# A nanobody against a bacterial antitoxin

Let's begin with the surface our binder covers. The target is an antitoxin from the Bacteroidota/Chlorobiota group, and the site is a largely helical patch where glutamates and aspartates lie among methionines. Neighboring loops add a phenylalanine, a proline and arginines.

Here is the target sequence: MDTAAITAHIELNPQVRFGKPVVKGTRTTVAEVLEMLANGMSATDIGEDFPVIGAAQVRACLLYAAYKESIVLLAAA

And here is the starting binder, a nanobody: QLQLVESGGGLVQAGGSMRLSCAASRNLGYYVVGWHRQAPGKQRELVAKIEYEETDYADSVKGRFTISRDNTKNTVYLQMNSLKVEDTAVYYCAAIPIGGSGSYWGQGTQVTVSS

Residues are numbered sequentially along each chain, not by an antibody convention. Every structure and binding effect we discuss is computed, and it would take experiments to confirm them.

In the starting model, the binder's CDR1 loop lays Arg26 against target Met41, with salt bridges to Asp45 and Asp49. Binder Asn27 meets target Asn39, and binder Tyr30 rests on target Glu35 and Met36, hydrogen bonding to the glutamate. From CDR3, Pro97 sits against target Asp49 and Phe50. That same Asp49 forms hydrogen bonds with binder Tyr31 and Tyr104 and, backbone to backbone, with binder Ser101. In the binder's framework, Gln1 makes a backbone hydrogen bond to target Glu48.

Each variant is built on the best design so far, which we call the baseline, and is compared with it.

1. After G99D, the binder is predicted to show a gain in affinity over the baseline. Gly99, in CDR3, only grazes target Phe50. The aspartate lies against target Arg27 and forms a salt bridge with it. Elsewhere, binder Tyr30 gains contact with target Glu32, and binder Ser101 with target Pro51. The likely lesson is that even a mostly acidic site can offer a positive charge worth pairing. We carry Asp99 forward.

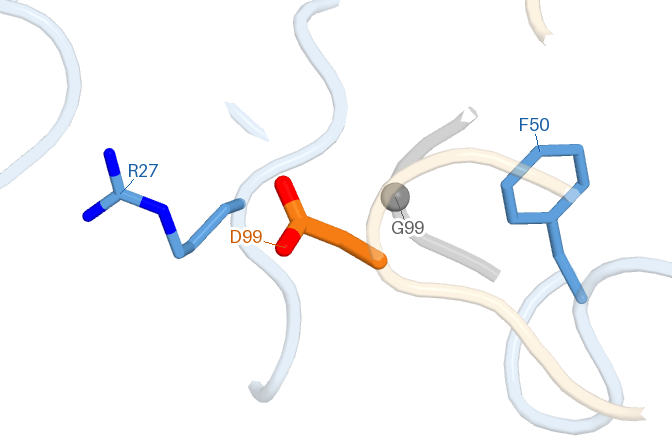
G99D beside target Arg27 and Phe50, with the old side chain in gray, the new one in orange and the target's residues in blue. Dashes in these pictures mark polar contacts in a single prediction; the text counts only contacts that most of the models share.

2. Binding to the target under I98T is predicted to be severely impaired. Ile98, in CDR3, makes only glancing contact with target Phe50, yet with threonine there the binder cannot be placed reliably. Threonine keeps the branch near the backbone but is smaller and polar. So light a contact doesn't explain the loss; perhaps isoleucine helps shape the loop. We keep Ile98.

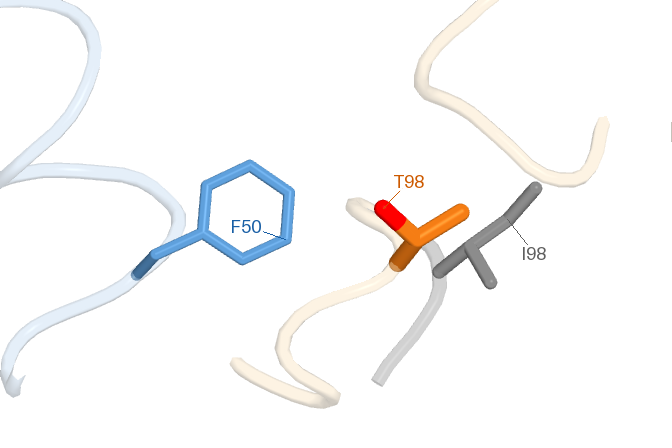
I98T near target Phe50, with the variant laid onto the baseline's pose.

3. I98L is worth a look, because it sharply impairs predicted binding. Leucine matches isoleucine in size and hydrophobic character, differing in where it branches. Even so, we go from a complex in which Ile98 brushes target Phe50 to no dependable complex at all. Taken with threonine, this suggests that the position needs isoleucine's particular shape, with neither greasiness nor branching near the backbone sufficient alone. The baseline stands.

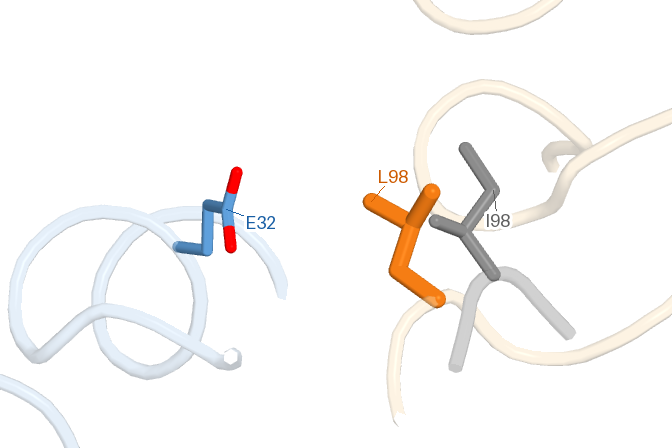
I98L, shown with target Glu32.

4. When Y52Q + P97H is introduced into the baseline, predicted binding declines steeply. Beforehand, Tyr52 in CDR2 just reaches target Arg17 and Glu32, while Pro97 in CDR3 is seated on target Asp49 and Phe50. Afterward, the binder's position is too uncertain to read contacts from. Proline supplies both a compact nonpolar surface and a stiff backbone, so losing it could be costly, but we can't divide the blame between the two replacements. Neither is kept.

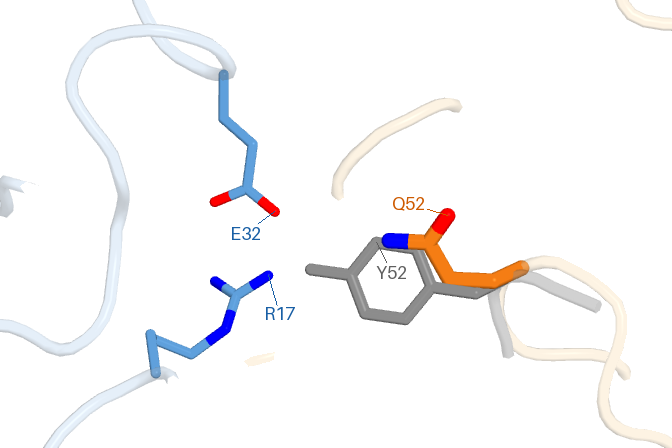
Y52Q near target Arg17 and Glu32, with the variant superimposed on the baseline's pose.

5. Incorporating R26F + Y104K is expected to reduce affinity greatly. In the baseline, binder Arg26 leans on target Met41 and forms a salt bridge with Asp49, while binder Tyr104 presses against that aspartate and hydrogen bonds to it. The variant has no convincing bound arrangement. Phenylalanine cannot make the salt bridge, and lysine lacks tyrosine's ring and hydroxyl, so two partners of one target residue change at once. Either could be responsible, and we drop both.

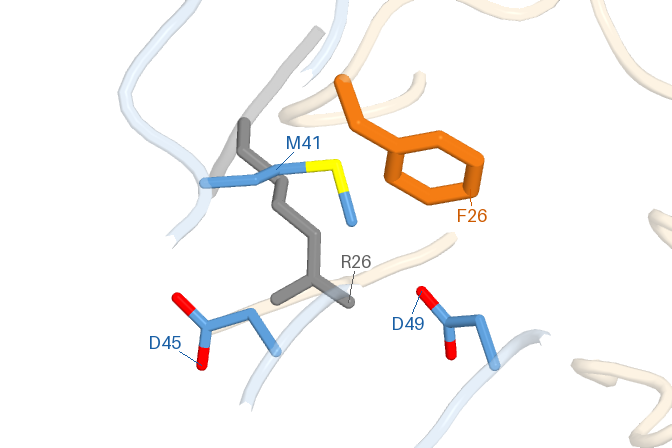
R26F, shown with target Met41, Asp45 and Asp49.

6. After Y104K alone, the binder is predicted to show a large loss in affinity relative to the baseline. You might expect a lysine to suit target Asp49, but once this CDR3 tyrosine goes, with its hydrogen bond and packing, no reliable complex emerges. Apparently a flexible positive charge is no substitute for a ring that holds a hydrogen bond donor in place. This replacement is enough to do severe damage, which leaves the effect of R26F unknown. Tyr104 stays.

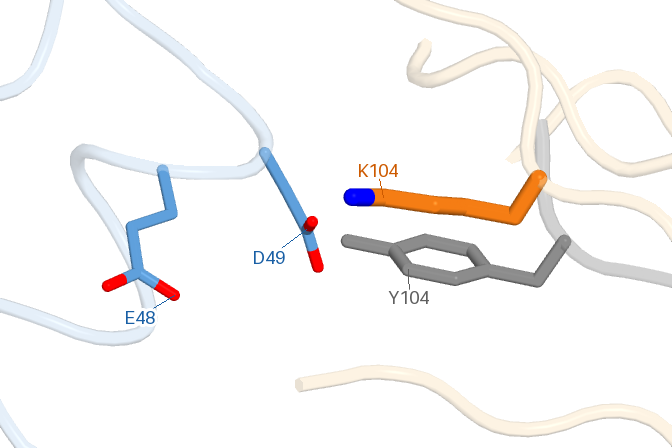
Y104K, shown with target Glu48 and Asp49.

7. Binding to the target under G29T is predicted to be improved. Position 29 is in CDR1, and neither glycine nor threonine makes lasting contact with the target, so the contacts offer no explanation. One possibility is that threonine, with less backbone freedom, steadies the loop that presents binder Tyr30 and Tyr31. Thr29 joins Asp99 in the baseline.

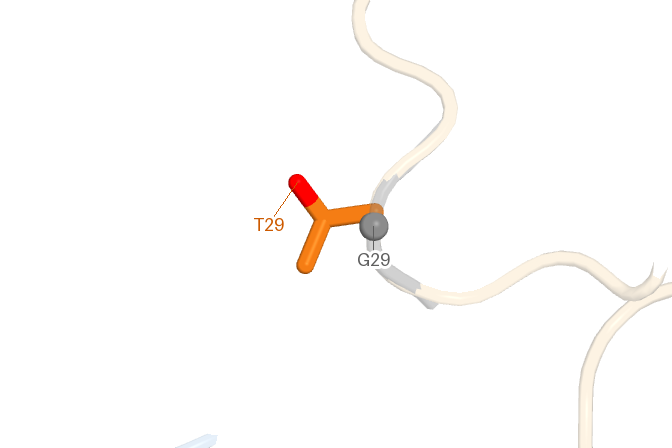
G29T, with no target residue close enough to draw.

8. Y52R + D99G deserves a look, because it impairs predicted binding. Here we trade one salt bridge for another. Binder Tyr52 only skims target Glu32, whereas Arg52 pairs with its charge. Meanwhile, binder Gly99 gives up the bridge and packing with target Arg27, leaving a faint touch on Phe50, and binder Ser101 loses contact with target Pro51. The new pair seems not to cover those losses, though this variant alone can't separate the effects. We keep the baseline.

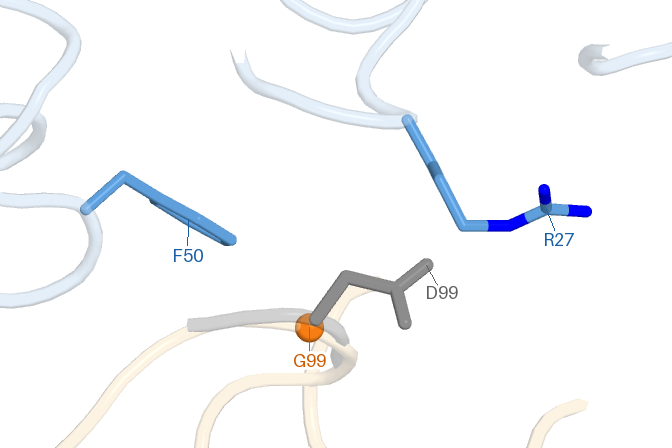
The D99G replacement of this pair, shown with target Arg27 and Phe50.

9. When Y52R is introduced by itself, predicted binding holds about steady. Again a marginal contact with target Glu32 becomes a salt bridge, but the binder's new arginine also comes close to target Arg17, another positive charge. Attraction and repulsion may roughly cancel. This points to D99G as the source of the previous loss. With no clear gain, the baseline retains Tyr52.

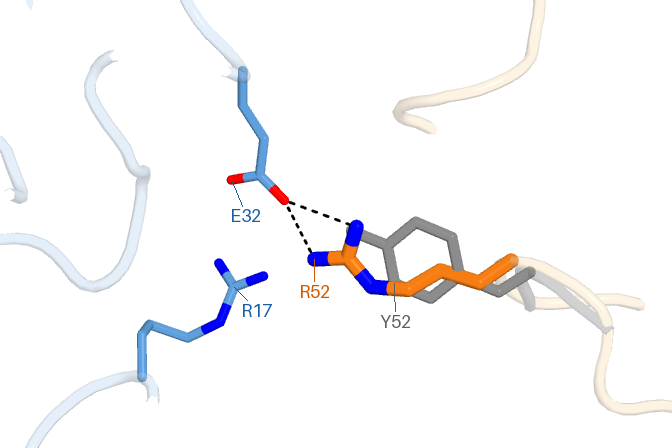
Y52R, shown with target Arg17 and Glu32.

10. Incorporating I98P is expected to reduce affinity drastically. The baseline's Ile98 hardly reaches target Phe50, yet with proline the model again settles on no trustworthy placement. Proline restricts the backbone and removes its amide hydrogen, here directly after binder Pro97. Three different substitutes now share an outcome, which supports a structural role for this isoleucine in CDR3. It stays.

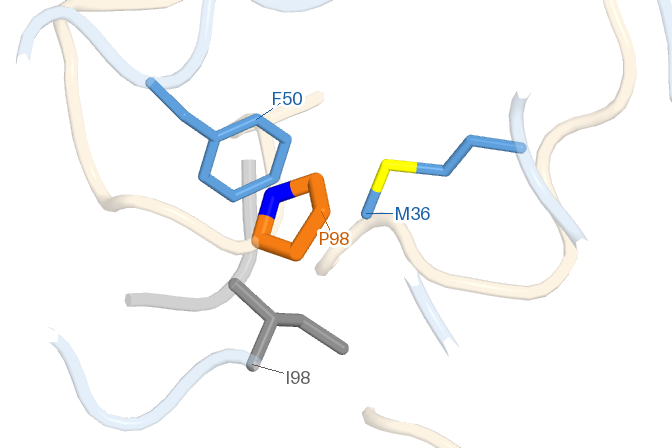
I98P near target Met36 and Phe50, with the variant overlaid on the baseline's pose.

11. After S101Y, the binder is predicted to show a loss in affinity relative to the baseline. Serine and tyrosine at this CDR3 position both make the backbone hydrogen bond with target Asp49, and both rest against target Pro51. The contacts therefore don't account for the difference. Possibly a bulky ring is harder to accommodate where the two backbones come so close. We keep Ser101.

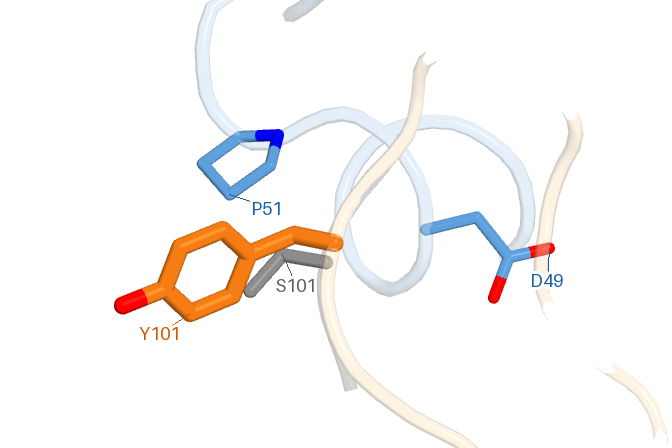
S101Y, shown with target Asp49 and Pro51.

12. Binding to the target under D99G alone is predicted to be impaired. The salt bridge and packing with target Arg27 disappear, the glycine merely brushes target Phe50, and binder Ser101 again loses its contact with target Pro51. This mirrors our first variant and indicates that the aspartate still matters with Thr29 present, perhaps partly by seating the neighboring stretch of CDR3. Asp99 remains.

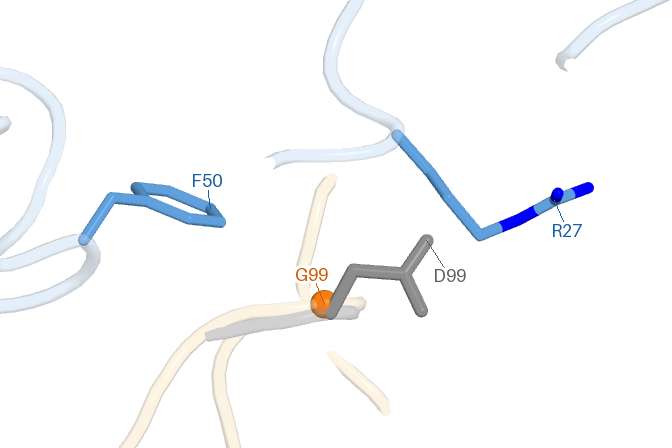
D99G as a single replacement, shown with target Arg27 and Phe50.

13. Y31N is worth a look, because it greatly impairs predicted binding. Tyr31, in CDR1, lies against target Asp49 and hydrogen bonds to it; with asparagine, we have no credible bound structure. Asparagine can donate hydrogen bonds too, but it is much shorter and has no ring. As at binder position 104, reach and packing probably matter along with polarity. Tyr31 is retained.

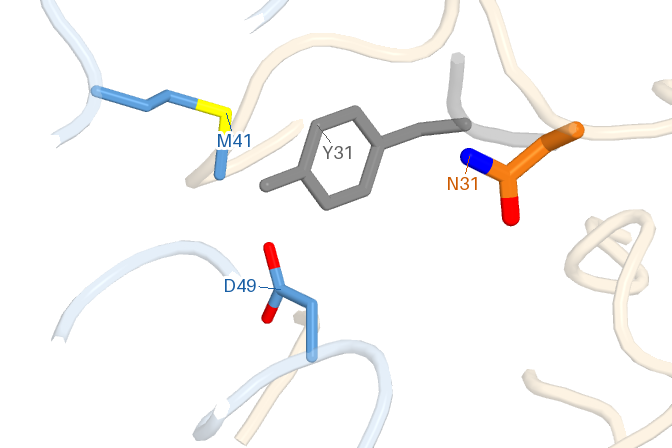
Y31N, shown with target Met41 and Asp49.

14. When Y30K is introduced into the baseline, predicted binding declines. Like the CDR1 tyrosine it replaces, lysine lies across target Glu32, Glu35 and Met36. The hydrogen bond to Glu35 becomes a salt bridge, and binder Tyr52 gains a hydrogen bond to target Glu32. That sounds favorable, so the contacts alone don't explain the decline. A rigid ring may fit this helical surface better than a flexible chain whose charge is costly to take out of water. The baseline is unchanged.

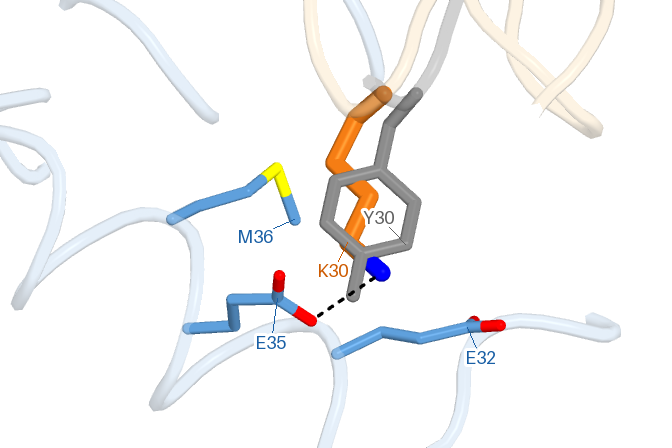
Y30K, shown with target Glu32, Glu35 and Met36.

15. Incorporating Y30H + Y52R is expected to boost affinity. Binder His30 preserves tyrosine's contacts with target Glu32, Glu35 and Met36, including the hydrogen bond to Glu35. Binder Arg52 turns a light touch on target Glu32 into a salt bridge, still close to target Arg17. Binder Gln1 also recovers its backbone hydrogen bond to target Glu48, present at the start but missing from the baseline. Since Y52R alone is about neutral on this same baseline, histidine appears to make the difference, perhaps through a more compact ring. We don't know whether it needs Arg52 to do so. Both are carried forward.

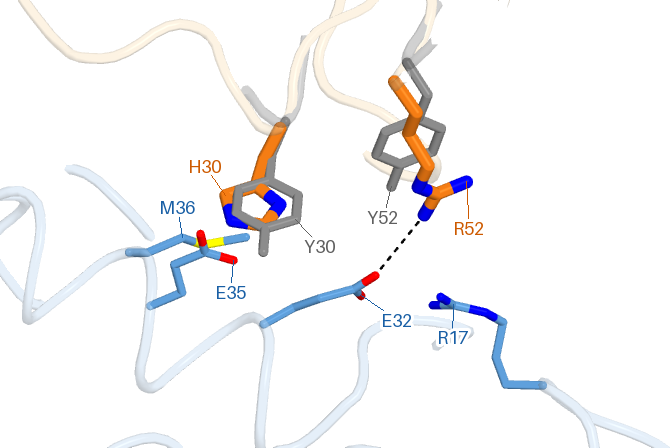
Y30H + Y52R, shown with target Arg17, Glu32, Glu35 and Met36.

16. After H30V, the binder is predicted to show a loss in affinity relative to the new baseline. Valine still meets target Glu32 and Met36 and adds Phe50, but it loses both the packing and the hydrogen bond with target Glu35. The bond from binder Gln1 to target Glu48 goes too. Extra nonpolar contact seems a poor exchange for a ring that engages Glu35, and we keep His30.

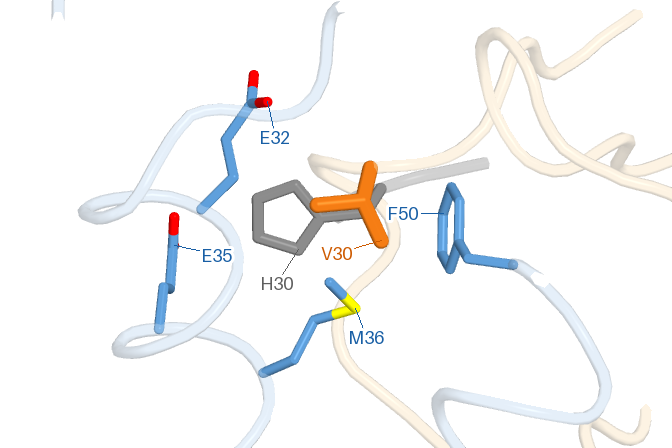
H30V, shown with target Glu32, Glu35, Met36 and Phe50.

The best design overall, then, is variant 15, which carries G29T + Y30H + Y52R + G99D. It is predicted to bind far better than the starting nanobody, although confidence in its modelled interface is moderate.

Here is its sequence: QLQLVESGGGLVQAGGSMRLSCAASRNLTHYVVGWHRQAPGKQRELVAKIEREETDYADSVKGRFTISRDNTKNTVYLQMNSLKVEDTAVYYCAAIPIDGSGSYWGQGTQVTVSS

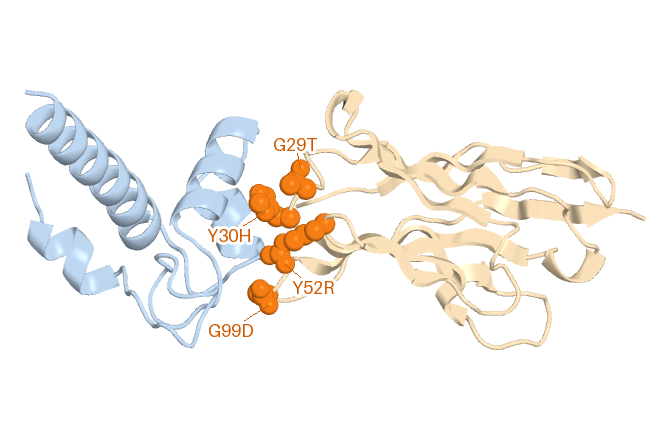
The whole final complex, with the target in pale blue, the binder in pale orange and the side chains that differ from the start as orange spheres.

So what does this target want from a binder? The predictions favor surrounding target Asp49, with binder tyrosines at 31 and 104 supplying both packing and hydrogen bonds, and a small serine at 101 where the backbones pair. Binder Arg26 and Pro97 also contact that aspartate and seem worth preserving, though neither is tested alone.

Around that center, the predictions favor an aspartate at binder position 99 to meet target Arg27, and a hydrogen-bonding ring at 30 to meet target Glu35, with histidine doing best in the company of binder Arg52. That arginine is about neutral alone, possibly because its partner, target Glu32, has Arg17 nearby. They also favor Thr29 and Ile98 in the binder, which make little or no contact and may work by shaping the loops.

Finally, the predictions argue against trading the rings at binder positions 30 and 104 for lysine just because the site is acidic, against valine at 30 or asparagine at 31, against a bulky ring at 101, and against treating Ile98 as free to change because it scarcely meets the target.